# Shaping a minibinder against tRNA pseudouridine synthase A

Let us begin with the surface that the binder covered. It was a largely helical patch of tRNA pseudouridine synthase A, bordered by loops, where tyrosines and small nonpolar side chains lay among polar and charged ones.

The target had this sequence: MCNIMLVVAYDGTEYCGWQIQKNATTIEQKIIEACQKLFSREIKLVGASRTDTGVHALGQIVLLKVDTTIPIHKIPYAINAYLPDDIVVRDAKIVTNNFHPRYNAKNKTYEYKIYNCNFPLPQYNRYAYFYHKTLDVDKMNEAAKGFIGKHDFKAFCSTGSSAKTTIREIYSCDVDIEDEMITIAINGNGFLYNMVRIIVGTLIEVGRGKMQPEDISDIIESLDRKRAGVTAPAKGLTLVKINYN

The minibinder, 94 residues long, started as: SDKMTYEEAKEEIRENLEELLKELGIKAEPDEPEKIIKAAKEDPEKREEFAMAIAKLSQLNMPKDIKPQLVEIVLYLDAGEFDKAAELLKEVLK

In silico complex, binder last:
């Protein structure tokens, strides 16, 4: 029995999120099906992060437990043969039996892309949120610093969460722009339901002048979801990487 | 997305095999799978290089049923099932 850590990238557009569920096509389901075809047995997977409907990934981590003689460096090629084009295993390595993709994660990095221009571009439609009004990126970046630290992020959590606590820690939150593409990069120890997308929605309110950077600490302290911005569209969000060291 | 046609895929595979066989010093044509696999059977280093080249080809925008066939050739080579590898390589190029 080998414990194999997979690094998986996907375009989430056509999927109902990560988590396998009844009457919906999900990323986890496709990976399980590919592995069952390859290994000719029932396969169970453990993902590091449950990404929502339409959310993308460059570096989702998946634990696979299987007996195999396939050399580890050939595992991605073998699994990919049975995957659709919008899901790709990019790497595999053997890990110890103590490895857990969620519990052992030290931090996770998400990026959110906003295309801030008068006109959309079809090339960005699947991976960026088009926003036609001018956004003040300097104020957005100033506001982003207000999220850094250990806080109760209840104001940035959607209803229906099964989380035991709403306390999380954000290690960095940066807003930058290049060629009309705004990138919001956020690194933290873990994120609540829709948390990153609500943070982005709140930063957009700052960027359009409806909130000030100083308002962020007050919203966090309020514990009131209604004080935060609307949940930004899923298509702008990508899970970039998960760090274990 | 627009995948290669089967004829485009076969031509891509033939072109890559022709170049690879030359690089490995294997005196065979792409349409001679038994000769190719015999050379791979007799030289483990050439076998690994051949298998990896086929695995990399499987990552191209190939027709849906060609991708698993390419990977199966690789797995047959790794398992020492050389007759099966040769048969499947022949079928892919047919």
């Amino acid at each position: 029995m080998c414990n194999i850590m997979l690094v998986v990238a996907y375009d989430g557009t056509e999927y109902c999120g990560w988590q396998i569920q009844k009457n919906a096509t999900t990323i986890e389901q496709k990976i399980i099906e590919a592995c069952q075809k390859l290994f000719s047995r029932e396969i169970k997977l453990v993902g590091a992060s449950r990404t929502d409907t339409g959310v993308h990934a460059l570096g989702q981590i998946v634990l696979l437990k299987v007996d195999t003689t396939i050399p580890i460096h050939k595992i991605p090629y073998a699994i990919n043969a049975y995957l659709p084009d919008d899901i790709v295993v990019r790497d595999a390595k053997i890990v110890t039996n103590n490895f857990h993709p969620r519990y052992n994660a030290k931090n996770k990095t998400y990026e959110y892309k906003i295309y801030n221009c008068n006109f959309p571009l079809p090339q960005y439609n699947r991976y960026a949120y088009f926003y036609h009004k001018t956004l003040d990126v300097d104020k957005m970046n100033e506001a982003a610093k207000g999220f850094i630290g250990k806080h109760d992020f209840k104001a940035f959590c959607s209803t229906g969460s099964s989380a035991k606590t709403t306390i999380r820690e954000i290690y960095s939150c940066d807003v930058d722009i290049e060629d009309e593409m705004i990138t919001i990069a956020i690194n933290g120890n873990g994120f609540l339901y829709n948390m990153v997308r609500i943070i982005v929605g709140t930063l957009i309110e700052v960027g359009r002048g409806k909130m000030q950077p100083e308002d962020i600490s007050d919203i966090i302290e309020s514990l009131d979801r209604k004080r935060a911005g609307v949940t930004a569209p899923a298509k702008g969000l990508t899970l970039v990487k998960i760090n274990y060291n | 997305s627009d995948k290669m046609t089967y004829e485009e895929a076969k031509e891509e595979i033939r072109e890559n095999l022709e170049e690879l066989l030359k690089e490995l010093g294997i005196k065979a044509e792409p349409d001679e799978p038994e000769k190719i696999i015999k050379a791979a059977k007799e030289d483990p280093e050439k076998r690994e290089e051949f298998a990896m080249a086929i695995a990399k080809l499987s990552q191209l925008n190939m027709p849906k049923d060609i991708k698993p066939q390419l990977v199966e050739i690789v797995l047959y080579l790794d398992a020492g099932e050389f007759d099966k590898a040769a048969e499947l390589l022949k079928e892919v190029l047919k």

Nothing here was measured: all structures and binding outcomes were predictions. A script chose the swaps, and each design was made from, and compared with, the best one so far, which I will call the parent. The starting design could not be placed on the target with any confidence.

## 1. A55L

The first design carried A55L, in the binder's third helix, and was predicted to bind far better. Where the alanine version had found no reliable position, Leu55 now rested against Lys74 and Tyr77 of the target.

Leucine reaches farther than alanine, and both a tyrosine ring and the carbon stem of a lysine offer it nonpolar surface. Covering that surface probably gave the binder an anchor. Since this swap came alone, we can credit it with the gain, and the design became the parent.

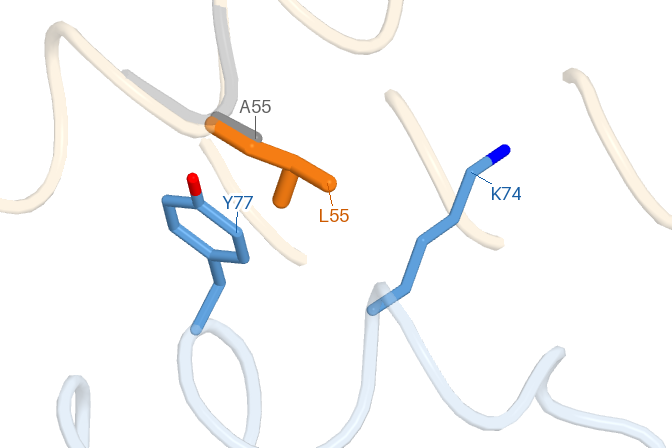
The A55L swap, with the old side chain in gray, the new one in orange, and target residues Lys74 and Tyr77 in blue. Throughout, dashed lines are the polar contacts of just the one model drawn; some don't hold up in repeat predictions, and the text doesn't count them.

## 2. K3R, E48P and K56N

Next came K3R, E48P and K56N, with a large predicted loss. In the parent, the binder's Lys3 formed a salt bridge from a loop to target Asp85. On the third helix, Glu48 hydrogen-bonded to target His73 and paired with target Lys74, while Lys56 grazed target Tyr77.

The new design had no trustworthy placement, so its contacts could not be read. Proline was a natural suspect, because it removes the negative charge and can disturb a helix, but the other swaps may have contributed. The parent stayed.

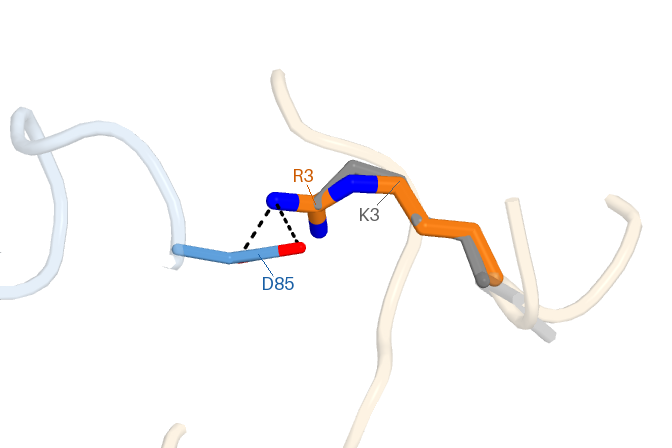
The binder's K3R swap, shown with target Asp85.

## 3. K27E, P68I and E87K

Predicted binding was improved by K27E, P68I and E87K together. Binder positions 27, in a loop, and 87, in the fifth helix, made no lasting contact with the target before or after. Position 68, in the fourth helix, lay against target Ala81 and Tyr82 as both proline and isoleucine.

Isoleucine may have fitted that nonpolar surface more fully, or steadied the helix by restoring the backbone hydrogen that proline lacks. Its share of the gain was not isolated, however. All three swaps were carried forward.

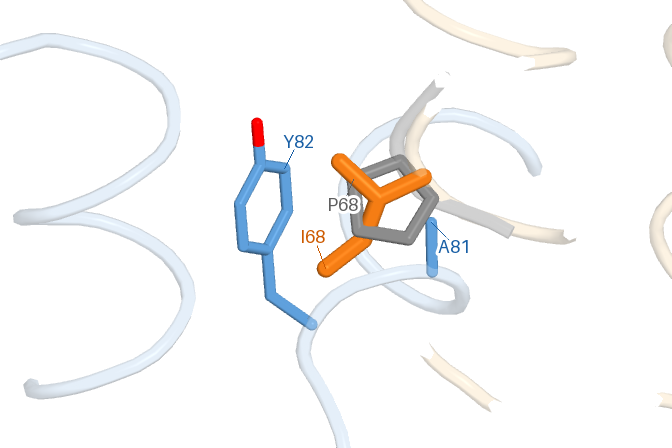
P68I on the binder, beside Ala81 and Tyr82 of the target.

## 4. M62F

The single swap M62F left predicted binding about the same. Neither methionine nor phenylalanine at this binder loop position engaged the target steadily, so the aromatic ring apparently had no new surface to cover. The parent was retained.

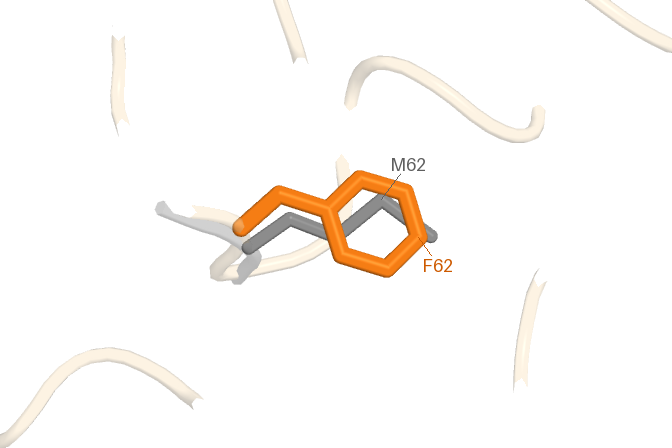
The M62F swap, with no target residue near enough to be drawn.

## 5. K3Y, E23L and I68Q

A design with K3Y, E23L and I68Q was predicted to bind worse. The binder's Lys3 had only brushed target Asp85 in this parent, whereas Tyr3 leaned on it and formed a hydrogen bond. Binder position 23, in the first helix, remained out of steady contact. Gln68 kept the isoleucine's contacts with target Ala81 and Tyr82 and added a hydrogen bond to the Ala81 backbone.

Notice that gaining hydrogen bonds was not enough. A polar group gives up water when it enters an interface, and glutamine may not have repaid that cost on this nonpolar patch. None of these swaps was kept.

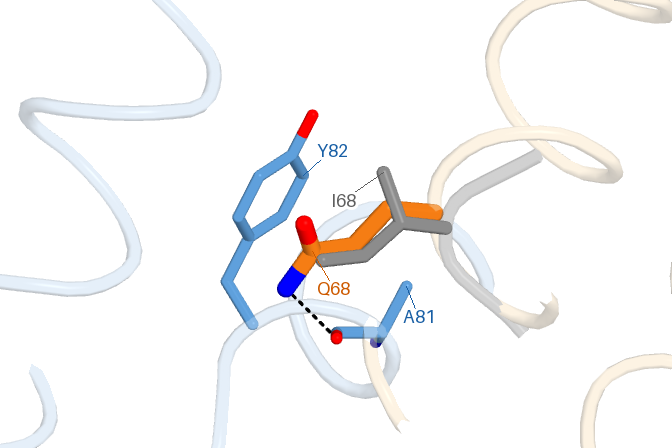
The binder's I68Q swap, with target Ala81 and Tyr82.

## 6. L55I, I68G and E72D

With L55I, I68G and E72D, predicted binding was sharply reduced. The parent's Leu55 had covered target Lys74 and Tyr77, its Ile68 had covered target Ala81 and Tyr82, and its Glu72, on the fourth helix, had just reached that same Tyr82. Afterward, no dependable arrangement of the complex emerged.

Isoleucine branches closer to the backbone than leucine, so it may have fitted position 55 poorly. Glycine removes a side chain and tends to loosen helices, and aspartate is shorter than glutamate. Any of these could have mattered, and the parent stood.

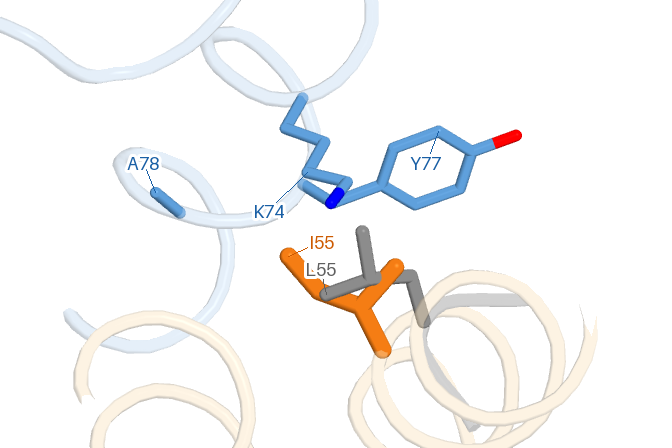
L55I on the binder, with Lys74, Tyr77 and Ala78 of the target.

## 7. N61S and I68N

The pair N61S and I68N was predicted to diminish binding greatly. Before the swaps, the binder's loop residue Asn61 lightly touched target Asp85, and its Ile68 sat against target Ala81 and Tyr82. After them, the binder's position became uncertain.

Asparagine is short, polar and a weak helix former. Taken with the glutamine and glycine designs, this suggested that position 68 favored a nonpolar side chain, although each result involved other swaps. The design was set aside.

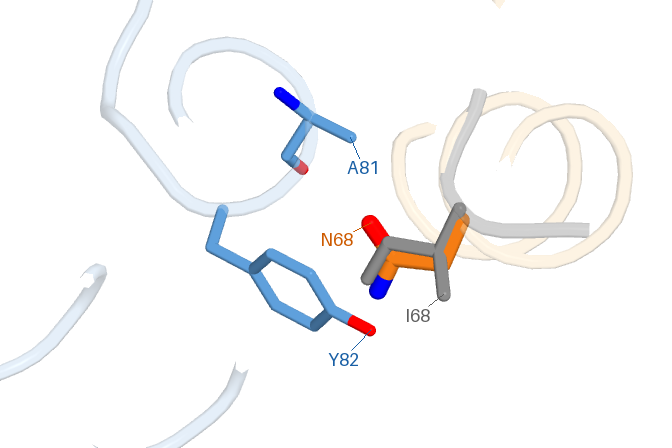
The I68N swap in the binder, alongside target Ala81 and Tyr82.

## 8. E23K and K64Q

E23K and K64Q brought a predicted gain. Binder position 23 had no persistent target partner with either charge. In the binder's fourth helix, Lys64 had hydrogen-bonded to the backbone of target Tyr82 and Leu83, and Gln64 retained only the bond to Tyr82.

These contacts did not explain the improvement, and neither swap was tested alone. Both passed into the new parent.

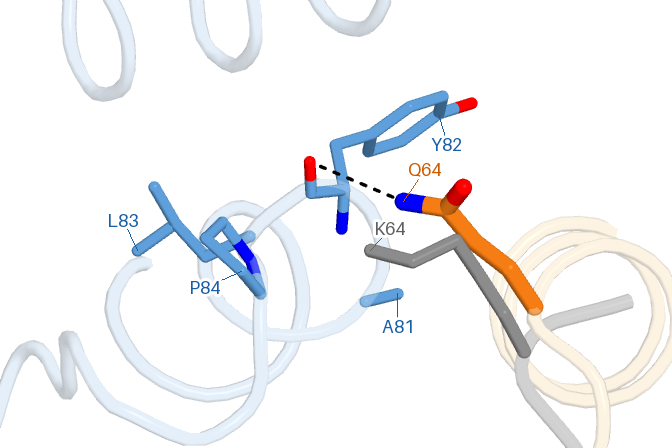
The binder's K64Q swap, with target residues Ala81, Tyr82, Leu83 and Pro84.

## 9. E48M and N61R

The design carrying E48M and N61R was predicted to bind far worse. The binder's Glu48 had held a hydrogen bond to target His73 and a salt bridge to target Lys74, and Met48 kept neither. At binder position 61, a glancing contact with target Asp85 became close packing and a salt bridge. Elsewhere, target Lys74 lost its contact with binder Met52 and gained one with binder Val74.

The likeliest reading was that the carboxylate at position 48 mattered more than the new salt bridge, though arginine could have carried a cost of its own. The parent was kept.

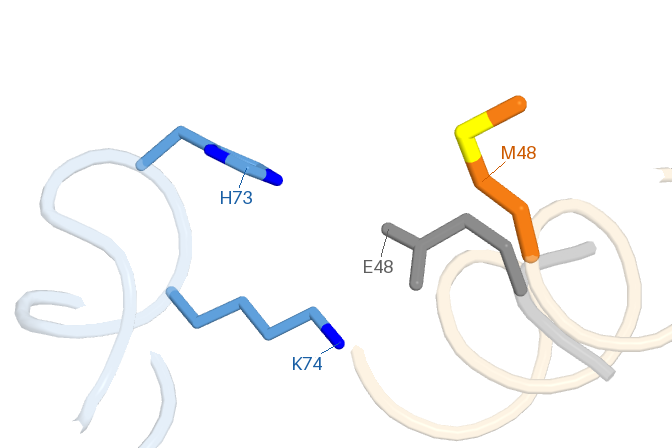
E48M on the binder, shown with target His73 and Lys74.

## 10. E48Q and E72Y

E48Q and E72Y gave a large predicted loss. The binder's Gln48 hydrogen-bonded to target Lys74, but the salt bridge and the bond to target His73 were gone. Its Tyr72 only skimmed target Tyr82, as glutamate had, along with target Leu38. Binder Val74 gained contact with target Lys74, while binder Lys56 and Val71 lost their packing against target Tyr77 and Ala81, respectively.

Glutamine has nearly the shape of glutamate without the charge, so this pointed to the charge itself being useful. The bulky tyrosine might also have shifted the fit. Neither swap went forward.

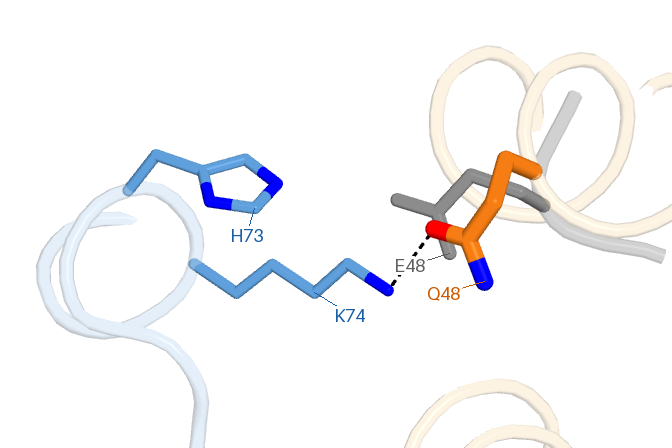
The binder's E48Q swap, beside His73 and Lys74 of the target.

## 11. A40V

Predicted binding was essentially unchanged by A40V. This site, in the binder's second helix, had no regular contact with the target as alanine or valine. A salt bridge between binder Lys67 and target Asp85 disappeared at no evident cost, suggesting that this pairing was dispensable. The parent remained in place.

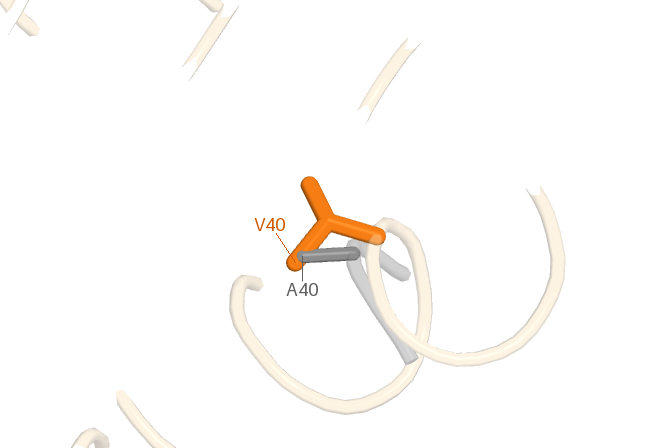
The A40V swap, with no target residue close enough to appear.

## 12. E15D and I54L

Two conservative swaps, E15D and I54L, made little difference to predicted binding. They lay in the binder's first and third helices, and neither site met the target consistently before or after. Binder Lys56 lost its contact with target Tyr77, apparently without much penalty.

Position 54 was next in sequence to Leu55, but neighbors in a helix point in different directions and need not share a role. These swaps were dropped.

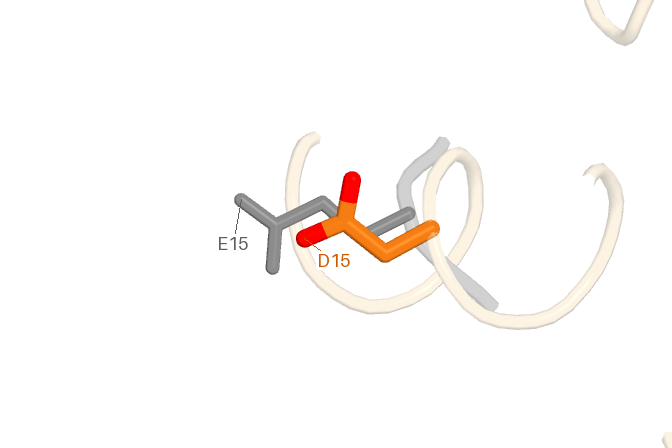
E15D on the binder, too far from the target for any of its residues to be drawn.

## 13. Y6H and A40V

Combining Y6H with A40V produced neither a clear predicted gain nor a loss. Binder position 6, in the first helix, lacked a steady target partner with either side chain, as did position 40. That agreed with the result for A40V alone, and the parent did not change.

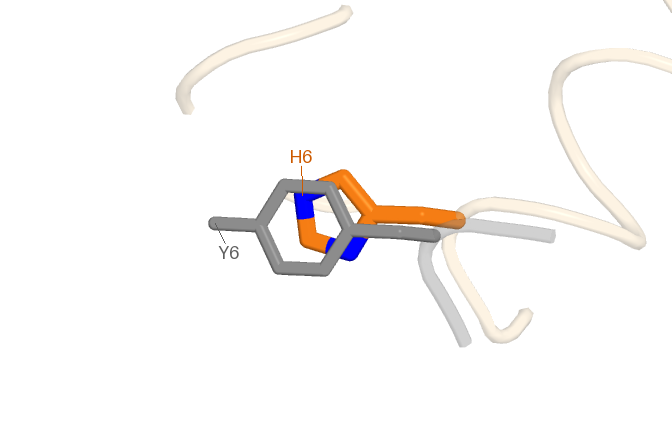
The Y6H swap, with no target residue within drawing range.

## 14. Y6H, Y76W and A79K

With Y6H, Y76W and A79K, the design was predicted to bind about as well as the parent. None of the old or new side chains made sustained contact with the target. Positions 76 and 79 belonged to the binder's fourth helix, but sitting on a helix that met the target did not put them in the interface. The swaps were not retained.

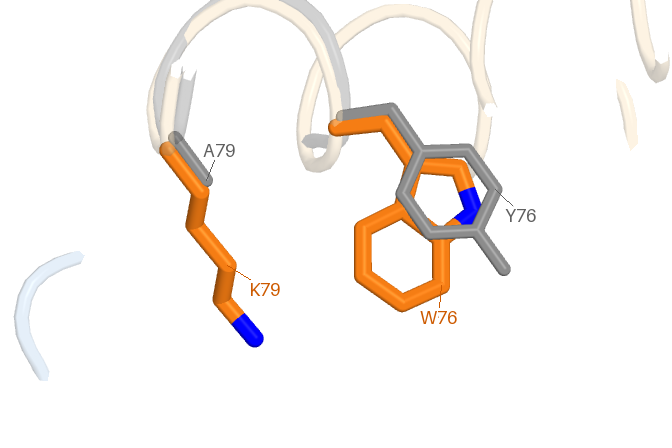
The A79K and Y76W swaps, with no target residue near enough to show.

## 15. A51S, M62F and E72M

A51S, M62F and E72M were together predicted to boost binding. On the binder's third helix, Ser51 grazed target Lys74 just as alanine had. Its Met72, like the glutamate before it, only brushed target Tyr82, and position 62 still had no steady partner.

M62F alone had been neutral in an earlier parent, which hinted that the other swaps, or the combination, were responsible. The contacts offered no clear explanation. All three swaps were kept.

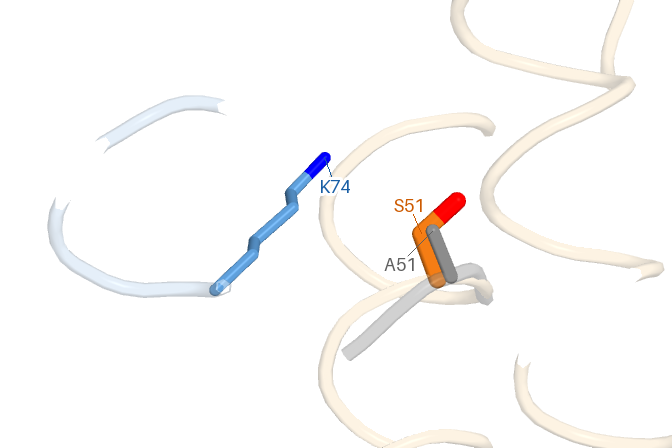
The binder's A51S swap, shown with target Lys74.

## What the predictions favored

Design 15 was the best overall. It was predicted to bind far better than the start, with a confidently modelled interface, and it carried E23K, K27E, A51S, A55L, M62F, K64Q, P68I, E72M and E87K.

Its sequence was: SDKMTYEEAKEEIRENLEELLKKLGIEAEPDEPEKIIKAAKEDPEKREEFSMAILKLSQLNFPQDIKIQLVMIVLYLDAGEFDKAAKLLKEVLK

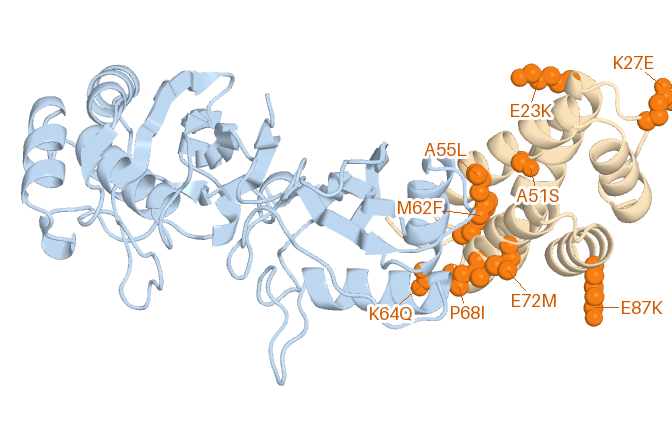
The whole final complex, with the target in pale blue, the binder in pale orange, and side chains that differ from the start as orange spheres.

So what did this target want? The binder's third and fourth helices carried most of the interface. On the third, Met52, Leu55, Lys56 and Gln59 gathered around target Tyr77, with Gln59 also hydrogen-bonding to target Asn80. On the fourth, Ile68, Val71 and Leu75 between them covered target Ile70, Ala78, Ala81 and Tyr82. Complementary charges completed the site: binder Glu48 and Asp78 paired with target Lys74, and binder Lys3 and Lys67 with target Asp85.

The predictions most clearly favored leucine at binder position 55, against target Lys74 and Tyr77. Less directly, because those swaps came in groups, they favored a nonpolar side chain such as isoleucine at 68 and a negatively charged glutamate at 48. Designs that changed only sites outside the interface made little difference. The predictions argued against removing the charge at 48 or putting glycine or a polar amide at 68, even when the design gained a hydrogen bond or salt bridge in return.